User: An isoleucine on the last helix of this target, a sugar ABC transporter permease from Cyanophyceae (possibly just one domain), lies against a 90-residue minibinder. What surrounds it?

Target: MTTVSTVTFTISVNDPELDAEEKQEIVQNLLNQLSNLEEVERVERTQDQNPEAGSKPGIAFLVGKLTAEVSIKNVKAFLGFLGDRLGNKPIKILVEANNKKIEIEASSRQELLEAERAVKEILASL

Starting binder: SPELERLVEQALRLANALVRRGPDGRLRAPAGRVIRAESPEFRLRIEPPSDAPVPPPRVERLGPDRVRVTYSAEDGRALVVELERLRRRQ

Model: That is target I122, covered by binder L14, V34 and L44. Beside the helix, the binder's third strand pairs with target residues K101 to E105 through backbone hydrogen bonds. All structures and outcomes here are computed by a predictive model, not measured. Each trial mutates the binder and is compared with the reference, the best design so far.

User: What does the first trial, A31K with I35R and A37R, do?

Model: Predicted affinity falls sharply, and no reliable pose emerges. Loop residue A31 only grazes target E111 and E114, but on the pairing strand I35 lies against E103 and E105, and A37 against I102. Long, charged side chains may suit that strand poorly, though no single mutation can be blamed.

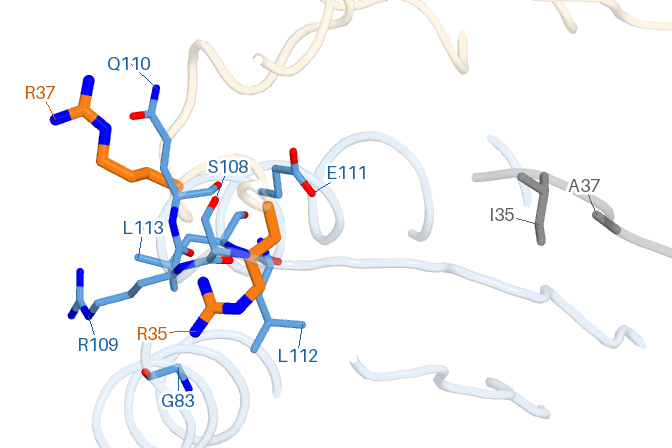
I35R and A37R overlaid on the earlier pose, with old side chains gray, new ones orange, and target G83 and S108 to L113 blue. Each close-up shows one of several predicted models, with close polar atoms joined by dashes; the discussion ignores those that don't recur across predictions.

User: And A37F with E38Q?

Model: Predicted binding is stronger, and this becomes the reference. Where alanine reaches only target I102, F37 also touches K100, I122 and L126, plausibly filling a hydrophobic space between strand and helix. Q38 keeps the backbone hydrogen bond to K101. Binder L83 gains contact with L126 while S39 loses it. The contacts point to the ring, but the mutations are not tested separately.

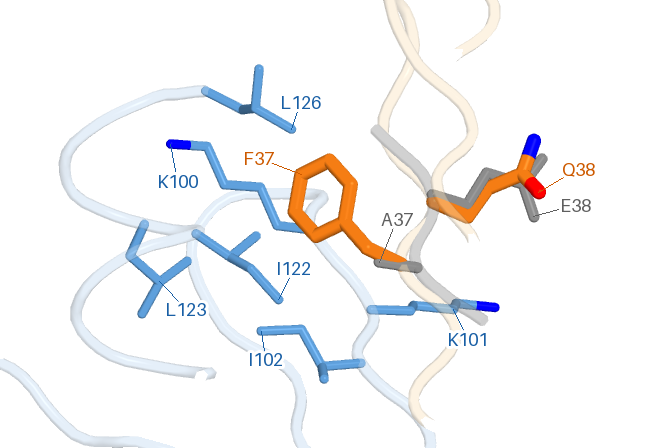
A37F and E38Q with target K100, K101, I102, I122, L123 and L126.

User: How about F42L?

Model: Predicted binding is much weaker. F42, on the fourth strand, rests on target L126, and with leucine the model cannot place the binder confidently. Both are hydrophobic, so the ring's size or flat shape probably matters.

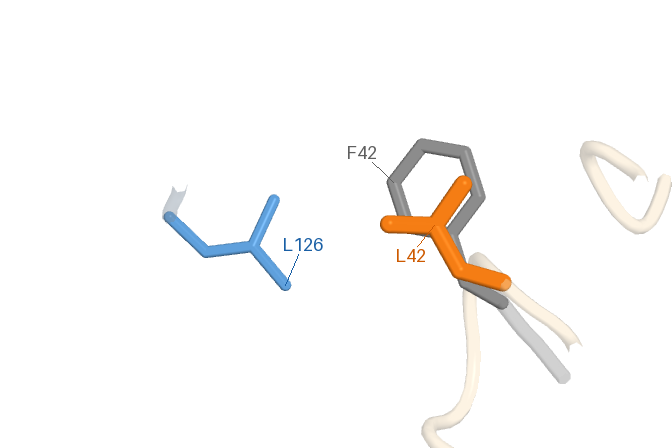
F42L beside target L126.

User: What happens with S39N?

Model: Predicted affinity drops steeply, leaving no dependable pose. S39 sits in a loop and only brushes target N99 and K100, so its contacts don't explain the loss.

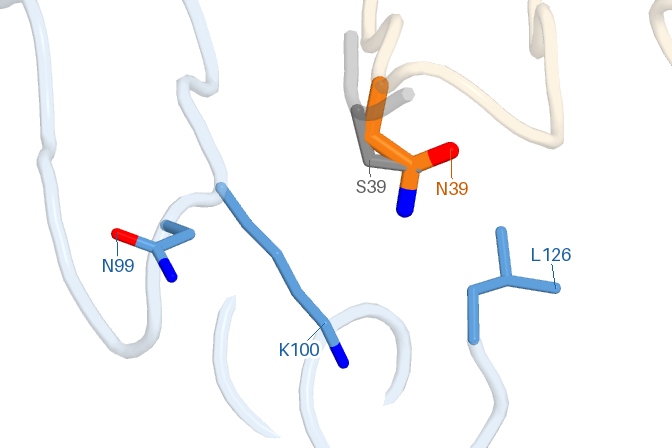
S39N with target N99, K100 and L126.

User: And L83I?

Model: Predicted binding weakens. L83, on the seventh strand, touches target L126, whereas isoleucine makes no consistent target contact. Branching closer to the backbone may shorten its useful reach.

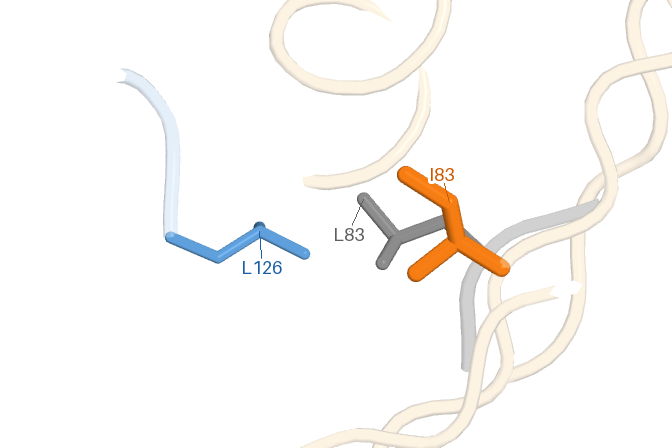
L83I near target L126.

User: What about F37Y, F42L and L44N together?

Model: Predicted affinity falls a long way, with no trustworthy pose. In the reference all three touch target L126, and F37 and L44 also cover I122. A hydroxyl and an amide may be costly to bury there, but F42L already causes a large loss alone.

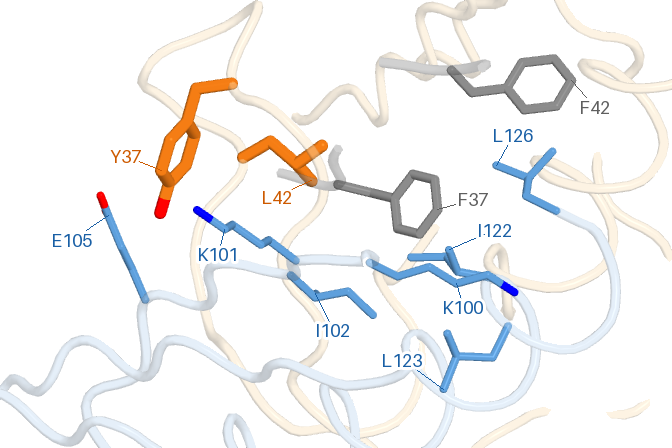
F37Y and F42L overlaid on the earlier pose, with target residues including I102, I122 and L126.

User: How do L18Y, R33Y and L44M fare?

Model: Predicted binding is far weaker, and the pose is uncertain. The mutations replace first-helix L18 on target A118, L44 on I122 and L126, and loop residue R33, which touches E105, hydrogen-bonds to S107 and forms a salt bridge with E111. Any of these changes could contribute.

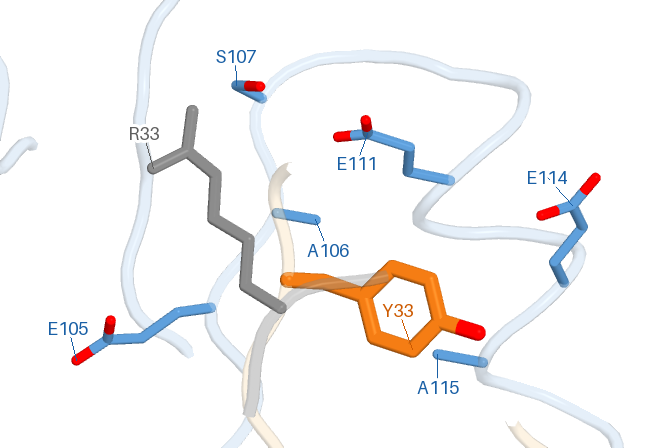
R33Y with target E105, A106, S107, E111, E114 and A115.

User: And L18K with I46N?

Model: Predicted affinity plunges, and no convincing complex forms. L18 covers target A118, and fourth-strand I46 covers I122. Charged and polar replacements would probably shed water there without finding partners to compensate.

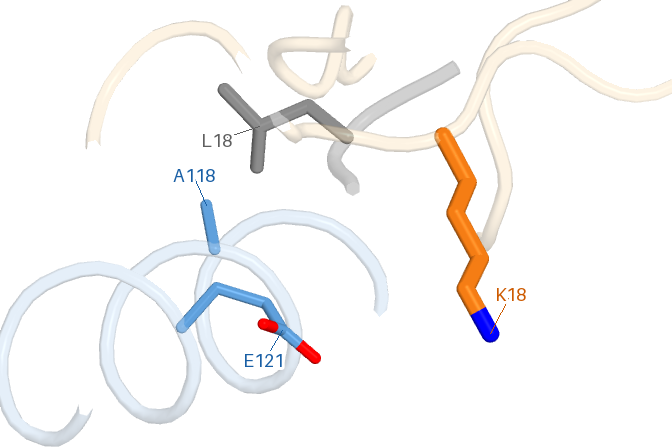
L18K overlaid on the earlier pose, near target A118 and E121.

User: What does F37V do?

Model: Predicted binding is much weaker. Valine still touches target I102 and I122 but loses K100 and L126. This isolates position 37 and suggests that the ring's reach matters beyond simple hydrophobicity.

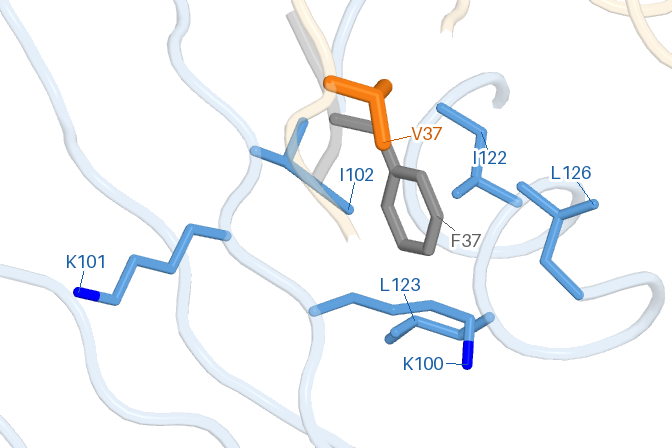
F37V with target K100, K101, I102, I122, L123 and L126.

User: What about A31S with I35F?

Model: There is a large fall in predicted affinity, with no settled pose. A31 grazes target E111 and E114, while I35 sits loosely between the strand at I102 to I104 and helix residues A115, A118 and I122. A ring may overfill that gap, though the serine's share is unknown.

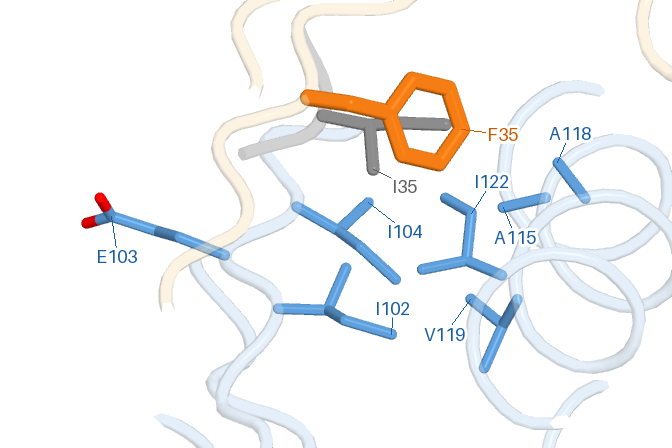
A31S's companion mutation, I35F, with target residues including I104, A115, A118 and I122.

User: And V34I?

Model: Predicted binding weakens greatly, and the model finds no assured placement. In the reference, V34 on the pairing strand makes a backbone hydrogen bond to target E105. Isoleucine could make it too, so the contacts leave this unexplained.

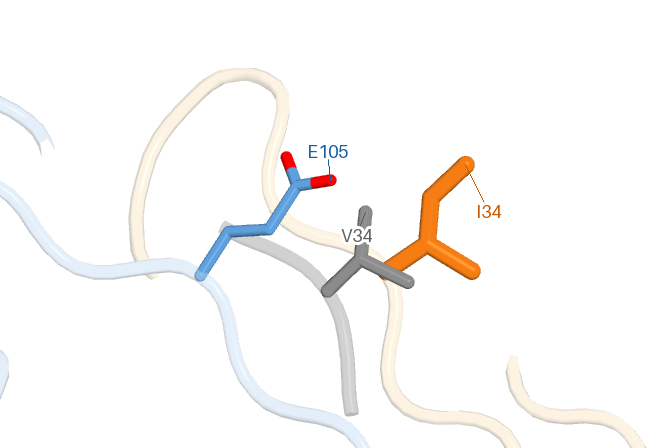
V34I beside target E105.

User: How does A31F do?

Model: Predicted affinity falls. Like alanine, phenylalanine only skims target E111 and E114. The ring gains no real packing beside these acidic residues, though the contacts give no clear cause for the decline.

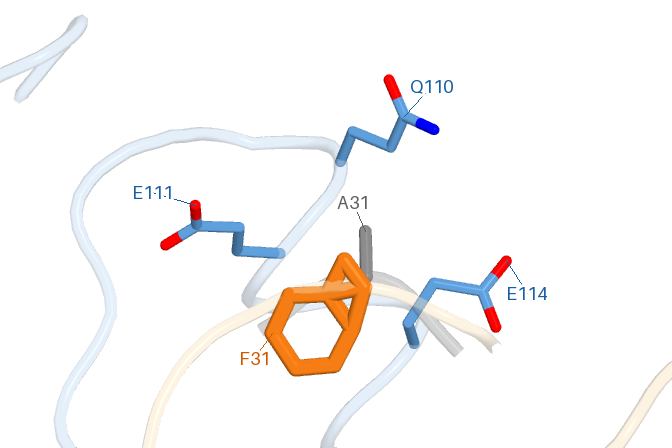
A31F near target Q110, E111 and E114.

User: What about L18M, A31V and F37V?

Model: Predicted binding is far weaker, without a credible pose. L18's fit on target A118 and the marginal contact at A31 are altered, and the ring spanning I102 to L126 is removed. F37V is very damaging alone, so little can be learned about the others.

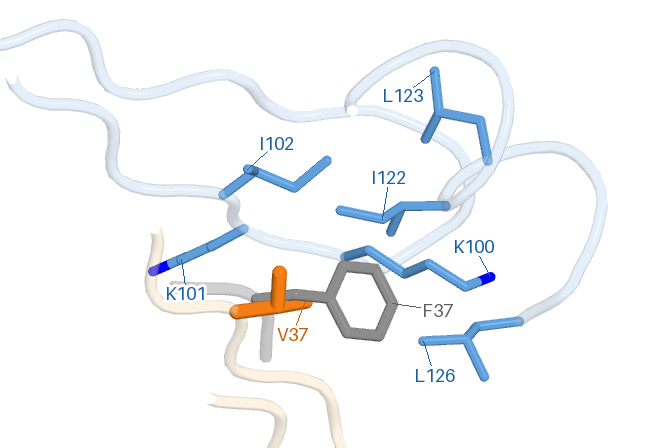
F37V with target residues including I102, I122 and L126.

User: And V34P?

Model: Predicted affinity rises, making this the new reference. Proline has no backbone NH, and the hydrogen bond to target E105 gives way to light contact with E103, I104 and E105. Binder R20 also loses its packing against R117. These losses don't explain a gain, though proline might steady the start of the strand.

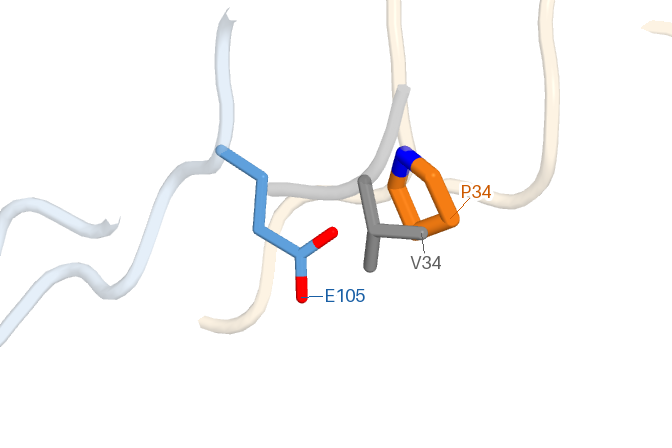
V34P beside target E105.

User: What do L18Y, R33M and R36Y do?

Model: Predicted affinity falls sharply. Y18 loses leucine's packing on target A118 and the backbone hydrogen bond to R117, and binder A17 loses its bond to R117 too. M33 trades the polar links to S107 and E111 for packing on I104, E114 and A115. Y36 keeps the backbone bond to E103 and adds packing there, while binder L14 gains L126. Disturbance of the binder's first helix is a plausible cause, but it is not isolated.

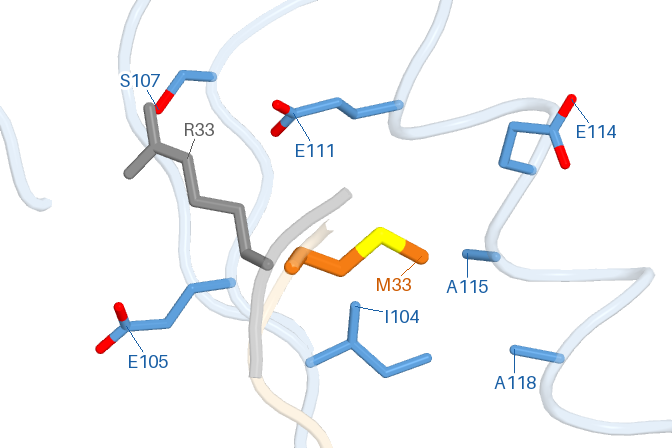
R33M with target residues including I104, S107, E111, E114 and A115.

User: How about L18Y, P30Y and S39N?

Model: Predicted binding is much weaker, with no clear pose. In the reference, L18 engages target R117 and A118, loop residue P30 grazes E114 and R117, and S39 rests on K100. S39N alone is harmful in an earlier reference, so the tyrosines cannot be judged separately.

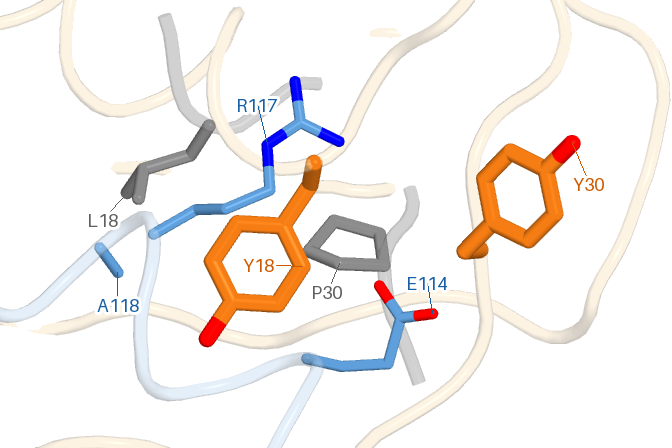
L18Y and P30Y near target E114, R117 and A118.

User: And R33Y, P34A and Q38E?

Model: Predicted binding strengthens, and all three are carried forward. Y33 gives up arginine's contacts with target E105, S107 and E111 to lie on E114, A115 and A118, where small alanines plausibly leave room for a ring. A34 restores the backbone bond to E105, and E38 keeps the one to K101. Binder I35 shifts from I104 onto A115 and I122. No mutation gets sole credit, but R33Y evidently need not be harmful, despite its earlier showing alongside L18Y and L44M.

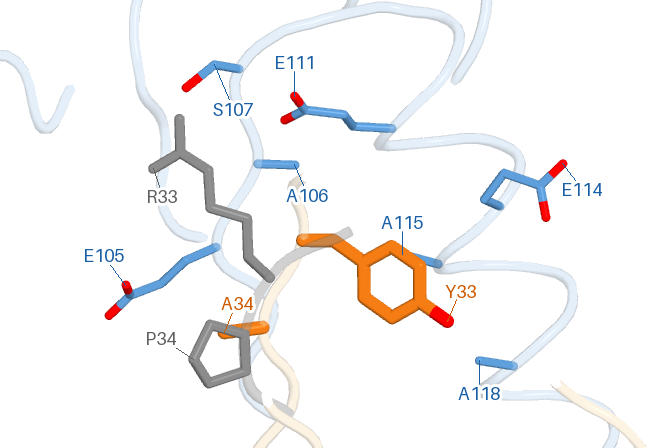
R33Y and P34A with target residues including E105, E111, E114, A115 and A118.

User: Which design is best overall?

Model: This last one, with far stronger predicted binding than the start and a confidently modelled interface. Its net mutations are R33Y, V34A and A37F, since position 38 returns to glutamate.

Final binder: SPELERLVEQALRLANALVRRGPDGRLRAPAGYAIRFESPEFRLRIEPPSDAPVPPPRVERLGPDRVRVTYSAEDGRALVVELERLRRRQ

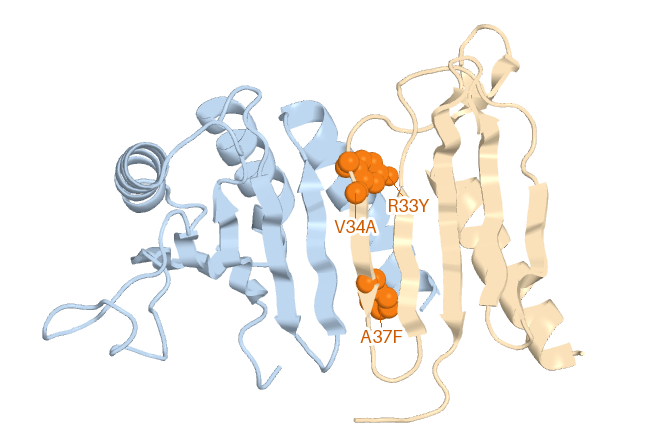
The final complex, with the target pale blue, the binder pale orange and side chains that differ from the start as orange spheres.

User: What does this target want from a binder?

Model: The predictions favor a paired strand beside a well-covered hydrophobic patch. Binder positions 34, 36 and 38 make backbone bonds to target E105, E103 and K101, although the bond at 34 can be spared. Target I102, I122 and L126 call for shaped nonpolar side chains: phenylalanine at binder 37 and 42 and leucine at 83 have the clearest support, joined by L14, I35, L44 and I46.

Along the target helix, the best design lays Y33 over A115 and A118, keeps L18 on A118, offers the backbone of A17 and L18 to R117, and pairs R20 with E114.

The predictions argue against valine at 37, leucine at 42, isoleucine at 34 or 83, asparagine at 39 and phenylalanine at 31. Replacing L18 or putting polar side chains into the hydrophobic patch also looks unfavorable, though that evidence comes only from combined mutations.